A minibinder for a Rufibacter STAS/SEC14 domain-containing protein

The starting design was a 73-residue minibinder that laid two helices against a mostly helical patch of its target, a STAS/SEC14 domain-containing protein from Rufibacter.

The target sequence: MDPKASLLQHTSLYELNLYPLEQILQLTWLQPPSSKEYETGTLALLETLKQHPLKKLVVDCSNRGNPAPQDLLWLTHRVFPFFCAMEVKYLALVVPQNPDHARNLESCIMTAQVTFLLQFFHTTKDATKWLAQVNEPMESKPMAQVED

The starting binder: NRLRSRIFEFILMVLQSVAEKVKKGKIDPEKKKELIEMLEDKIERLEKKFGEPFLSKEERKKIRKTLEELKKA

Here is the predicted structure of the unmutated complex.
Amino acid sequence: MDPKASLLQHTSLYELNLYPLEQILQLTWLQPPSSKEYETGTLALLETLKQHPLKKLVVDCSNRGNPAPQDLLWLTHRVFPFFCAMEVKYLALVVPQNPDHARNLESCIMTAQVTFLLQFFHTTKDATKWLAQVNEPMESKPMAQVED
Amino acid sequence: NRLRSRIFEFILMVLQSVAEKVKKGKIDPEKKKELIEMLEDKIERLEKKFGEPFLSKEERKKIRKTLEELKKA
């Protein structure tokens, strides 16, 4: 049996998937949202994180379009502190290859103080590869009896 | 330095985006208020983190003038 994603929510704008073997919660944008729709879908991710408090997140923005600057302000001012409070450890952002998109997002993220590691990728495949590597057992102390 | 320049550019992008929507009548007044409050709070937190103003006198003046105009619109 191939342990695959559990589809938690699907709308015309986004999907939420849980990957139980990899311990990943993933939000995938299917179409560009308005700012209001962006907030709605992102809040759905936060609610799902409360129900499934996983430490590895993927947000696939390949089909999101260019974010409005105010959406990036909201993301770093409201959403990132919630990720920190939920003790998220890794956030992978899958972004289109548009260099202005990456530059604007990087500038916005630099205004935030976060306790998780964040990396950018151009494909979900590379993002999940990175997230698999952070669990390398010999260095991650998988026996809970040792120091974090 | 480079971090401070990027932060200033981001603040200006947000201000410009909100100002454009206000000029076109395309922003809900409560959303405008919320965005201004978040931006002011972020600036305040960044200034406390650095232990001194991280923006130049001219940059602060420009930002505050724009914010006051937006609040009145």

From the binder's first helix, Phe10 reached the target's Leu72, Leu73, Cys108 and Thr111, while Met13, Val14 and Ser17 gathered around Pro69. From the second, Met38 lay against the target's Leu73, Trp74, His77 and Arg78. Salt bridges joined binder Arg6, Glu9 and Lys31 to target Glu106, Arg103 and Glu39, respectively. All structures and binding effects here came from computation, not measurement. Each variant was compared with the template, the best design up to that point.

Introduced together, R6K, I7V and M38W were a large setback for predicted binding. No reliable placement emerged. Arg6 had paired with the target's Glu106, and Ile7 had touched Thr111. A rigid tryptophan may have fitted poorly where flexible Met38 had been, though any of the changes could have contributed.

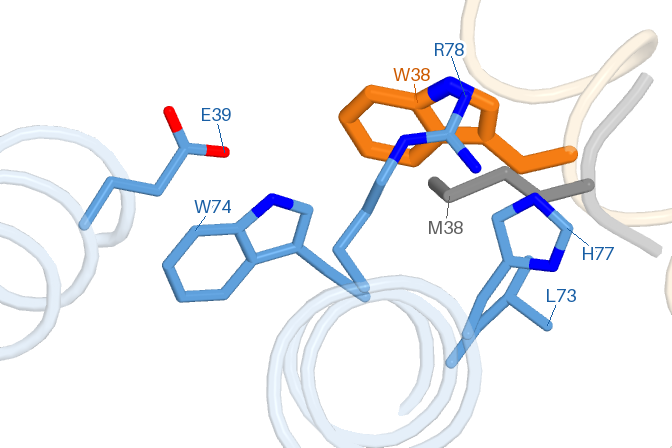
M38W beside target Leu73, Trp74, His77 and Arg78, with the old side chain gray, the new one orange and target residues blue. Here and below, any dashes link polar atoms that lie close in one sampled model; a bond that most other predictions lack is treated as absent in the text.

After F10Y and M38A, predicted affinity was reduced. The binder's position became uncertain. Tyrosine brought a hydroxyl into Phe10's largely nonpolar surroundings, and alanine removed most of Met38's reach, so either could have been responsible.

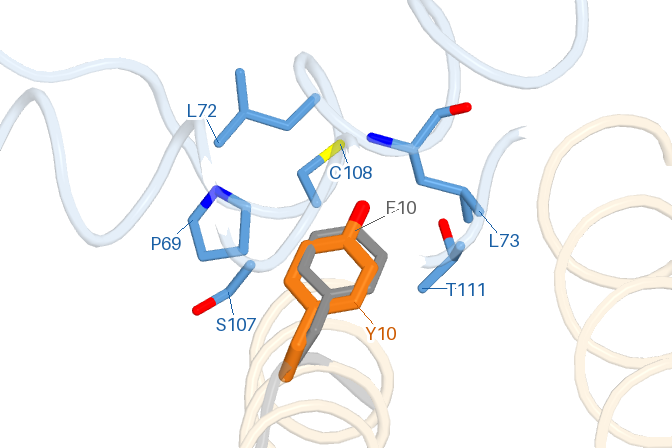
F10Y with target Leu72, Leu73, Cys108 and Thr111.

With S17Y, M38T and K42S, modelled binding was far down against the template. There was no trustworthy complex to inspect. Ser17 had hydrogen-bonded to the target's Gln70, and Lys42 to Thr76 and Thr111. Adding bulk on one helix while shortening side chains on the other plausibly spoiled the fit.

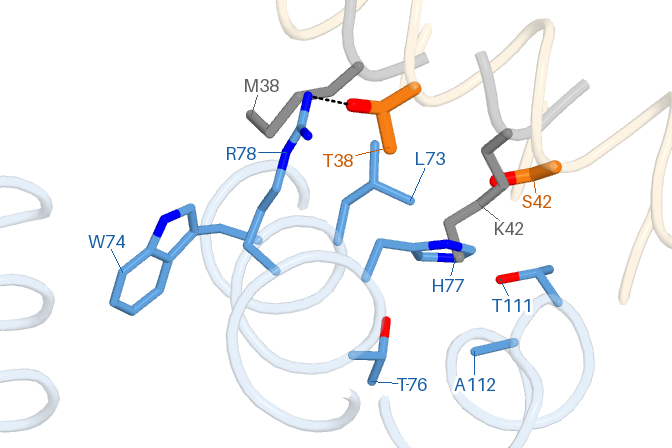
M38T and K42S with target Leu73, Thr76, His77 and Thr111.

In the presence of E9N and L35Q, computed binding appeared diminished. Asn9 lost the salt bridge to the target's Arg103, while Gln35 still touched Gln70, as leucine had. The cost could have come from the missing charge or from the more polar side chain at 35.

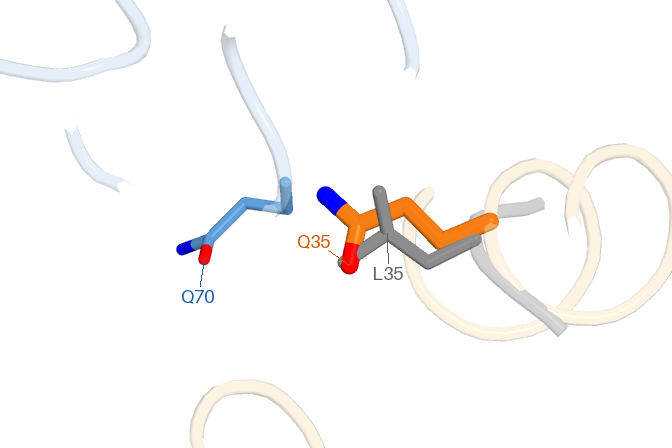
L35Q beside target Gln70.

The D41E variant was predicted to bind just about like the template. The longer acid kept the hydrogen bond to the target's His77 and reached Arg78 for a salt bridge, but no longer rested against the histidine. With no clear gain, the change was set aside.

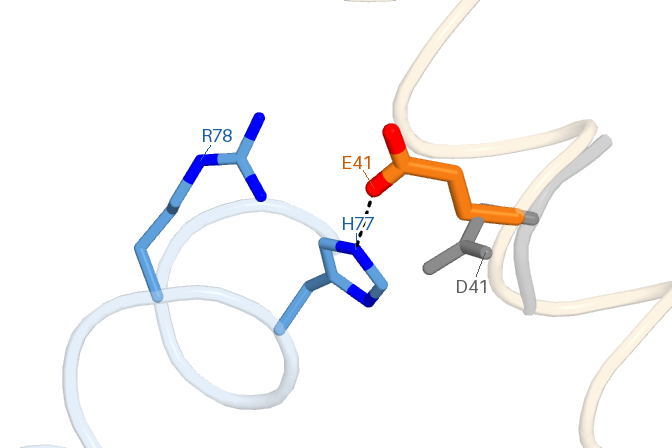
D41E with target His77 and Arg78.

With F10D and M38Y, the complex was expected to form far less readily. The binder could not be placed with confidence. Aspartate put a charge where Phe10 had met the target's leucines, and tyrosine put a stiff ring in place of Met38; both were plausible liabilities.

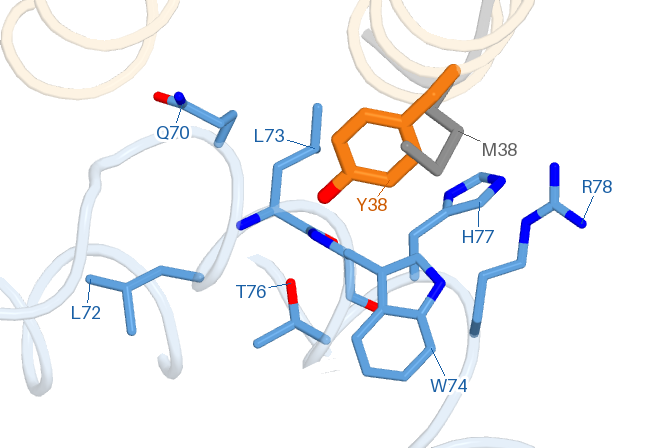
M38Y, with the variant laid onto the earlier design's pose, near target Leu73, Trp74, His77 and Arg78.

F10A with K31N was a large setback for modelled binding. Again the arrangement was unresolved. Alanine took away the ring that had met the target's Leu72 and Leu73, and asparagine removed the charge that had paired with Glu39. Their effects could not be separated.

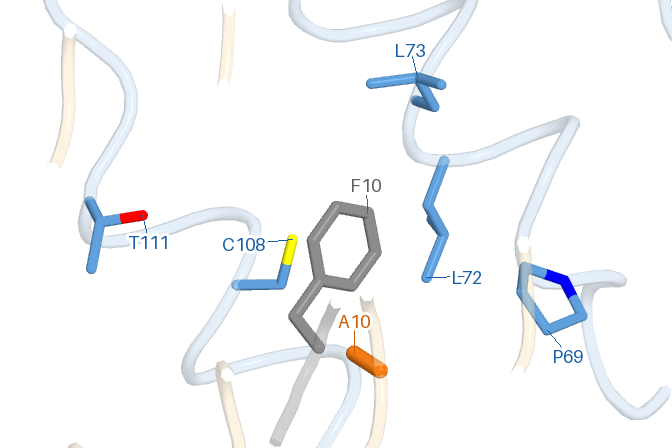
F10A with target Leu72, Leu73, Cys108 and Thr111.

After E9K, predicted affinity was essentially unchanged. The salt bridge to the target's Arg103 disappeared, and lysine found no lasting partner. Since even reversing the charge was tolerated, that bridge probably contributed little.

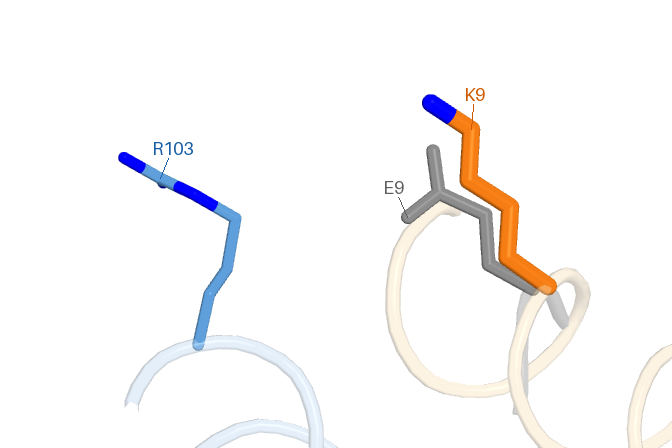
E9K near target Arg103.

E9D left computed binding roughly flat against the template. The shorter acid also lost the target's Arg103, while binder Arg6 gained a hydrogen bond to Ser107 and binder Glu34 a salt bridge to Arg78. Tolerance at position 9 suggested that L35Q had been the costlier partner of E9N, although it was never tested alone.

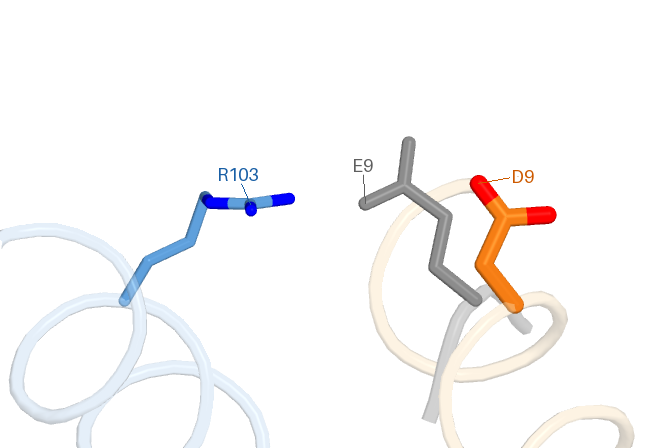
E9D near target Arg103.

In the presence of L35Y, predicted binding appeared enhanced. Tyrosine lay against the target's Gln70, as leucine had, and binder Asp41 lost its hydrogen bond to His77. Those contacts did not explain the gain, though a broad ring may have covered the glutamine better. This variant became the template.

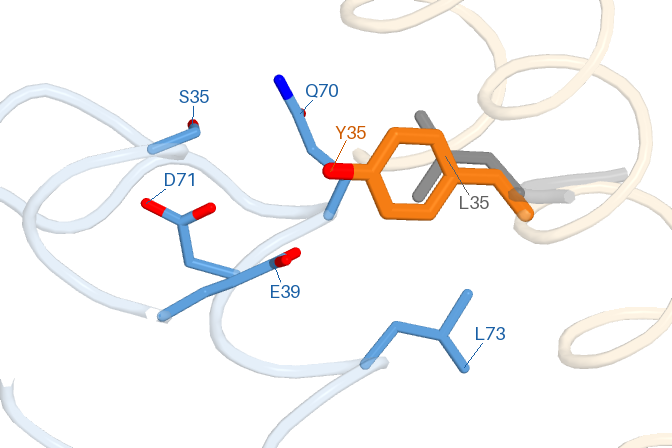
L35Y with target Glu39, Gln70, Asp71 and Leu73.

The variant carrying D41E, R45E and K49R was predicted to bind more tightly. Glu41 hydrogen-bonded to the target's His77 and paired with Arg78. Glu45 only grazed His77 and Thr111, where arginine had made no lasting contact. Arg49 kept lysine's contact with Gln113 and added hydrogen bonds to the backbone of Met110 and Ala112, as suits a side chain rich in donors. Binder Lys42, meanwhile, lost its hydrogen bonds to Thr76 and Thr111. D41E alone had been neutral on the earlier template, so the credit stayed with the combination, which was carried forward.

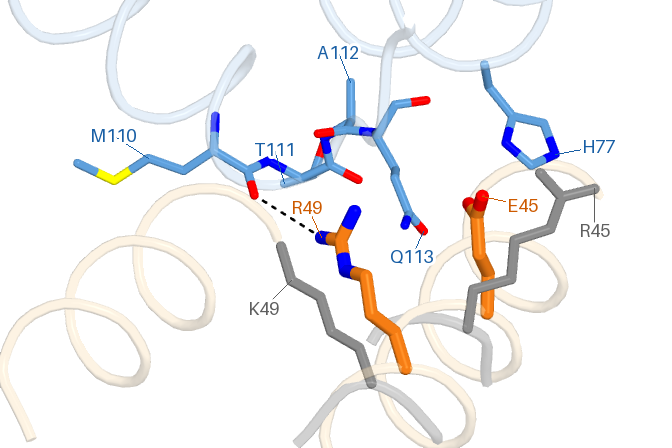
K49R and R45E with target His77, Met110, Ala112 and Gln113.

With F10E, the complex was expected to form much less readily. Phenylalanine had touched the target's Leu72, Leu73, Ser107, Cys108 and Thr111; glutamate kept only Cys108. Hydrogen bonds from binder Ser17 and Glu41 vanished too. This single change suggested that the ring anchored the wider interface, consistent with the earlier variants that replaced it.

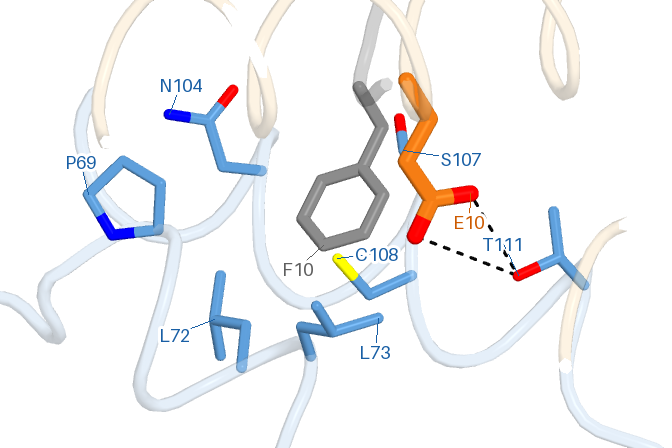
F10E with target Leu72, Leu73, Ser107, Cys108 and Thr111.

Together, M38V, L39S and L46A were a setback for predicted binding. Val38 held the target's Leu73 and His77 but lost Trp74 and Arg78, Ser39 only brushed Leu73, and Ala46 fell short of Thr111. Binder Glu41 also lost its polar links. Smaller side chains apparently left the second helix less snug.

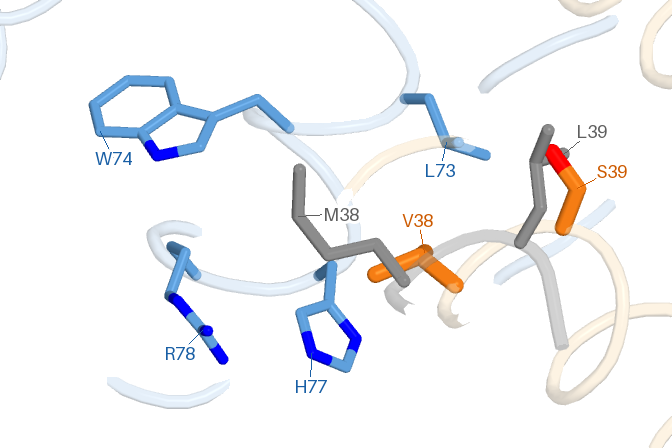
M38V and L39S with target Leu73, Trp74, His77 and Arg78.

After M38E, modelled affinity was sharply reduced. Glutamate still touched the target's Leu73 and His77 and even formed a salt bridge with Arg78, but it lost Trp74. The ion pair probably could not repay the cost of putting a charge where nonpolar methionine had fitted.

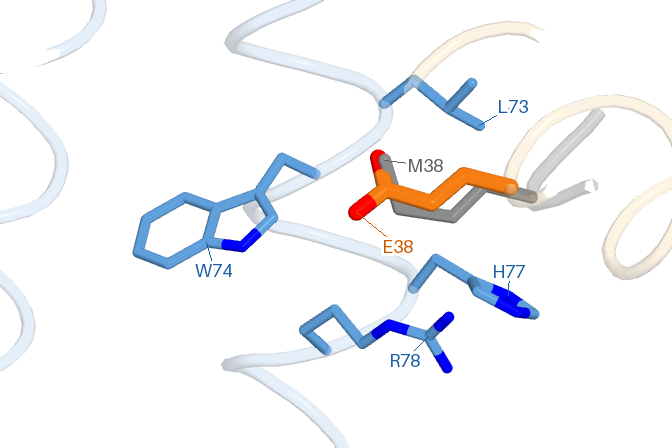
M38E with target Leu73, Trp74, His77 and Arg78.

With E34I, computed binding was down against the template. Glutamate had only skimmed the target's Trp74, and isoleucine made no lasting contact. So small a difference in contacts left the loss unexplained.

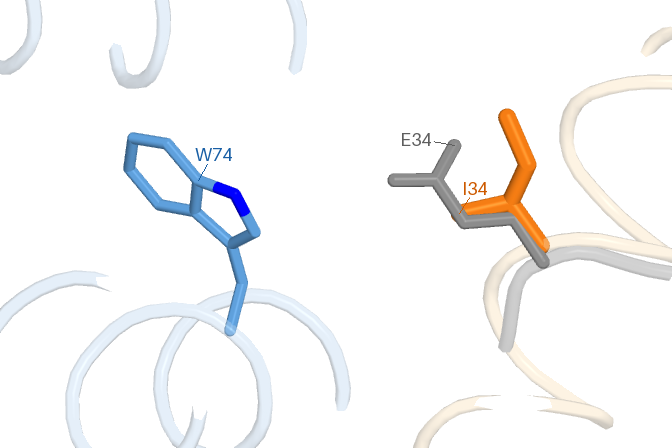
E34I near target Trp74.

In the presence of V14Q and S17L, predicted binding appeared greatly diminished. No dependable pose was found. Val14 had nestled against the target's Pro69, Gln70 and Leu73, and Ser17 had hydrogen-bonded to Gln70. Both replacements were larger, so crowding was plausible, and leucine could not supply that hydrogen bond.

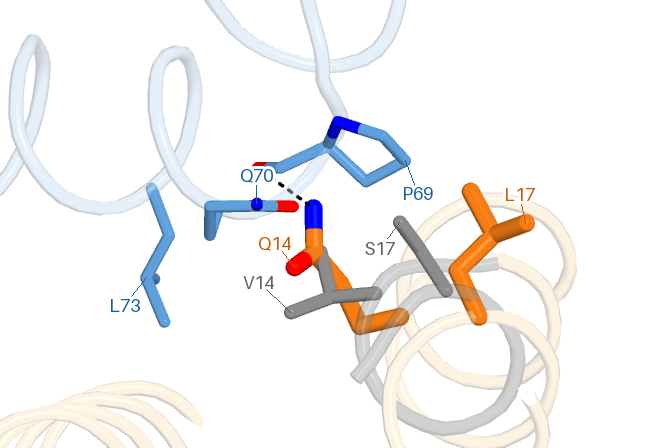
V14Q and S17L with target Pro69, Gln70 and Leu73.

The variant with L3R and M13A was predicted to bind more tightly. Arg3 had only glancing contact with the target's Met110, where leucine had rested, while Ala13 still touched Pro69. Binder Phe10 now reached Pro69, Val18 met Gln70, and Arg6 hydrogen-bonded to the backbone of Arg103. Trimming Met13 may have let the helix settle closer, but neither change was isolated. Both were kept.

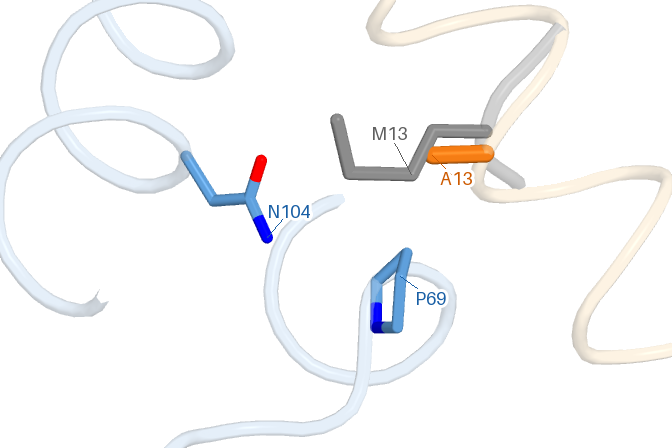
M13A with target Pro69 and Asn104.

That variant was the best overall, carrying L3R, M13A, L35Y, D41E, R45E and K49R. Its predicted binding was far better than the starting design's, and its interface was modelled with confidence.

The final binder: NRRRSRIFEFILAVLQSVAEKVKKGKIDPEKKKEYIEMLEEKIEELEKRFGEPFLSKEERKKIRKTLEELKKA

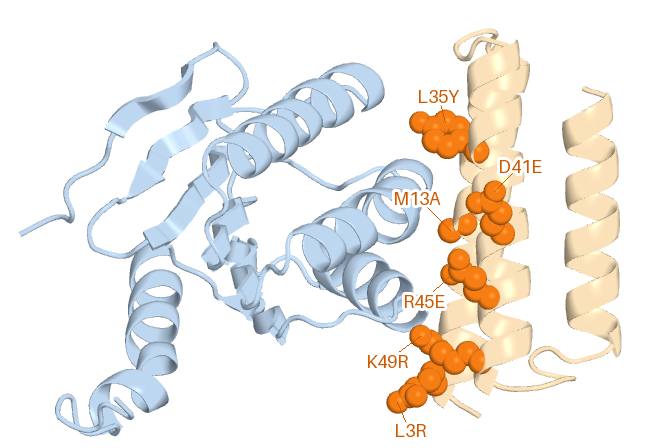
The whole final complex, with the target pale blue, the binder pale orange and side chains that differ from the start as orange spheres.

For this target, the predictions favored a nonpolar core around its Leu73: phenylalanine at binder position 10, and flexible methionine at 38, reaching Trp74, His77 and Arg78. Every variant that replaced either fared worse, and glutamate alone at either position was very costly, even when it gained a salt bridge. Near the target's Pro69 and Gln70, the favored binder had compact Ala13, Val14 and Ser17, with aromatic Tyr35 alongside. Leu39, Lys42 and Leu46 filled out the second helix, although these and the compact residues were tested only in combinations.

Around that core, the predictions favored long polar side chains: binder Glu41 facing the target's His77 and Arg78, Arg49 reaching the backbone of Met110 and Ala112, and the retained Arg6 and Lys31 pairing with Glu106 and Glu39. Position 9 was forgiving, whereas Glu34 was better kept than exchanged for isoleucine. The things to avoid, by these predictions, were charge in the core, shrinking its nonpolar side chains, and added bulk at 14 and 17.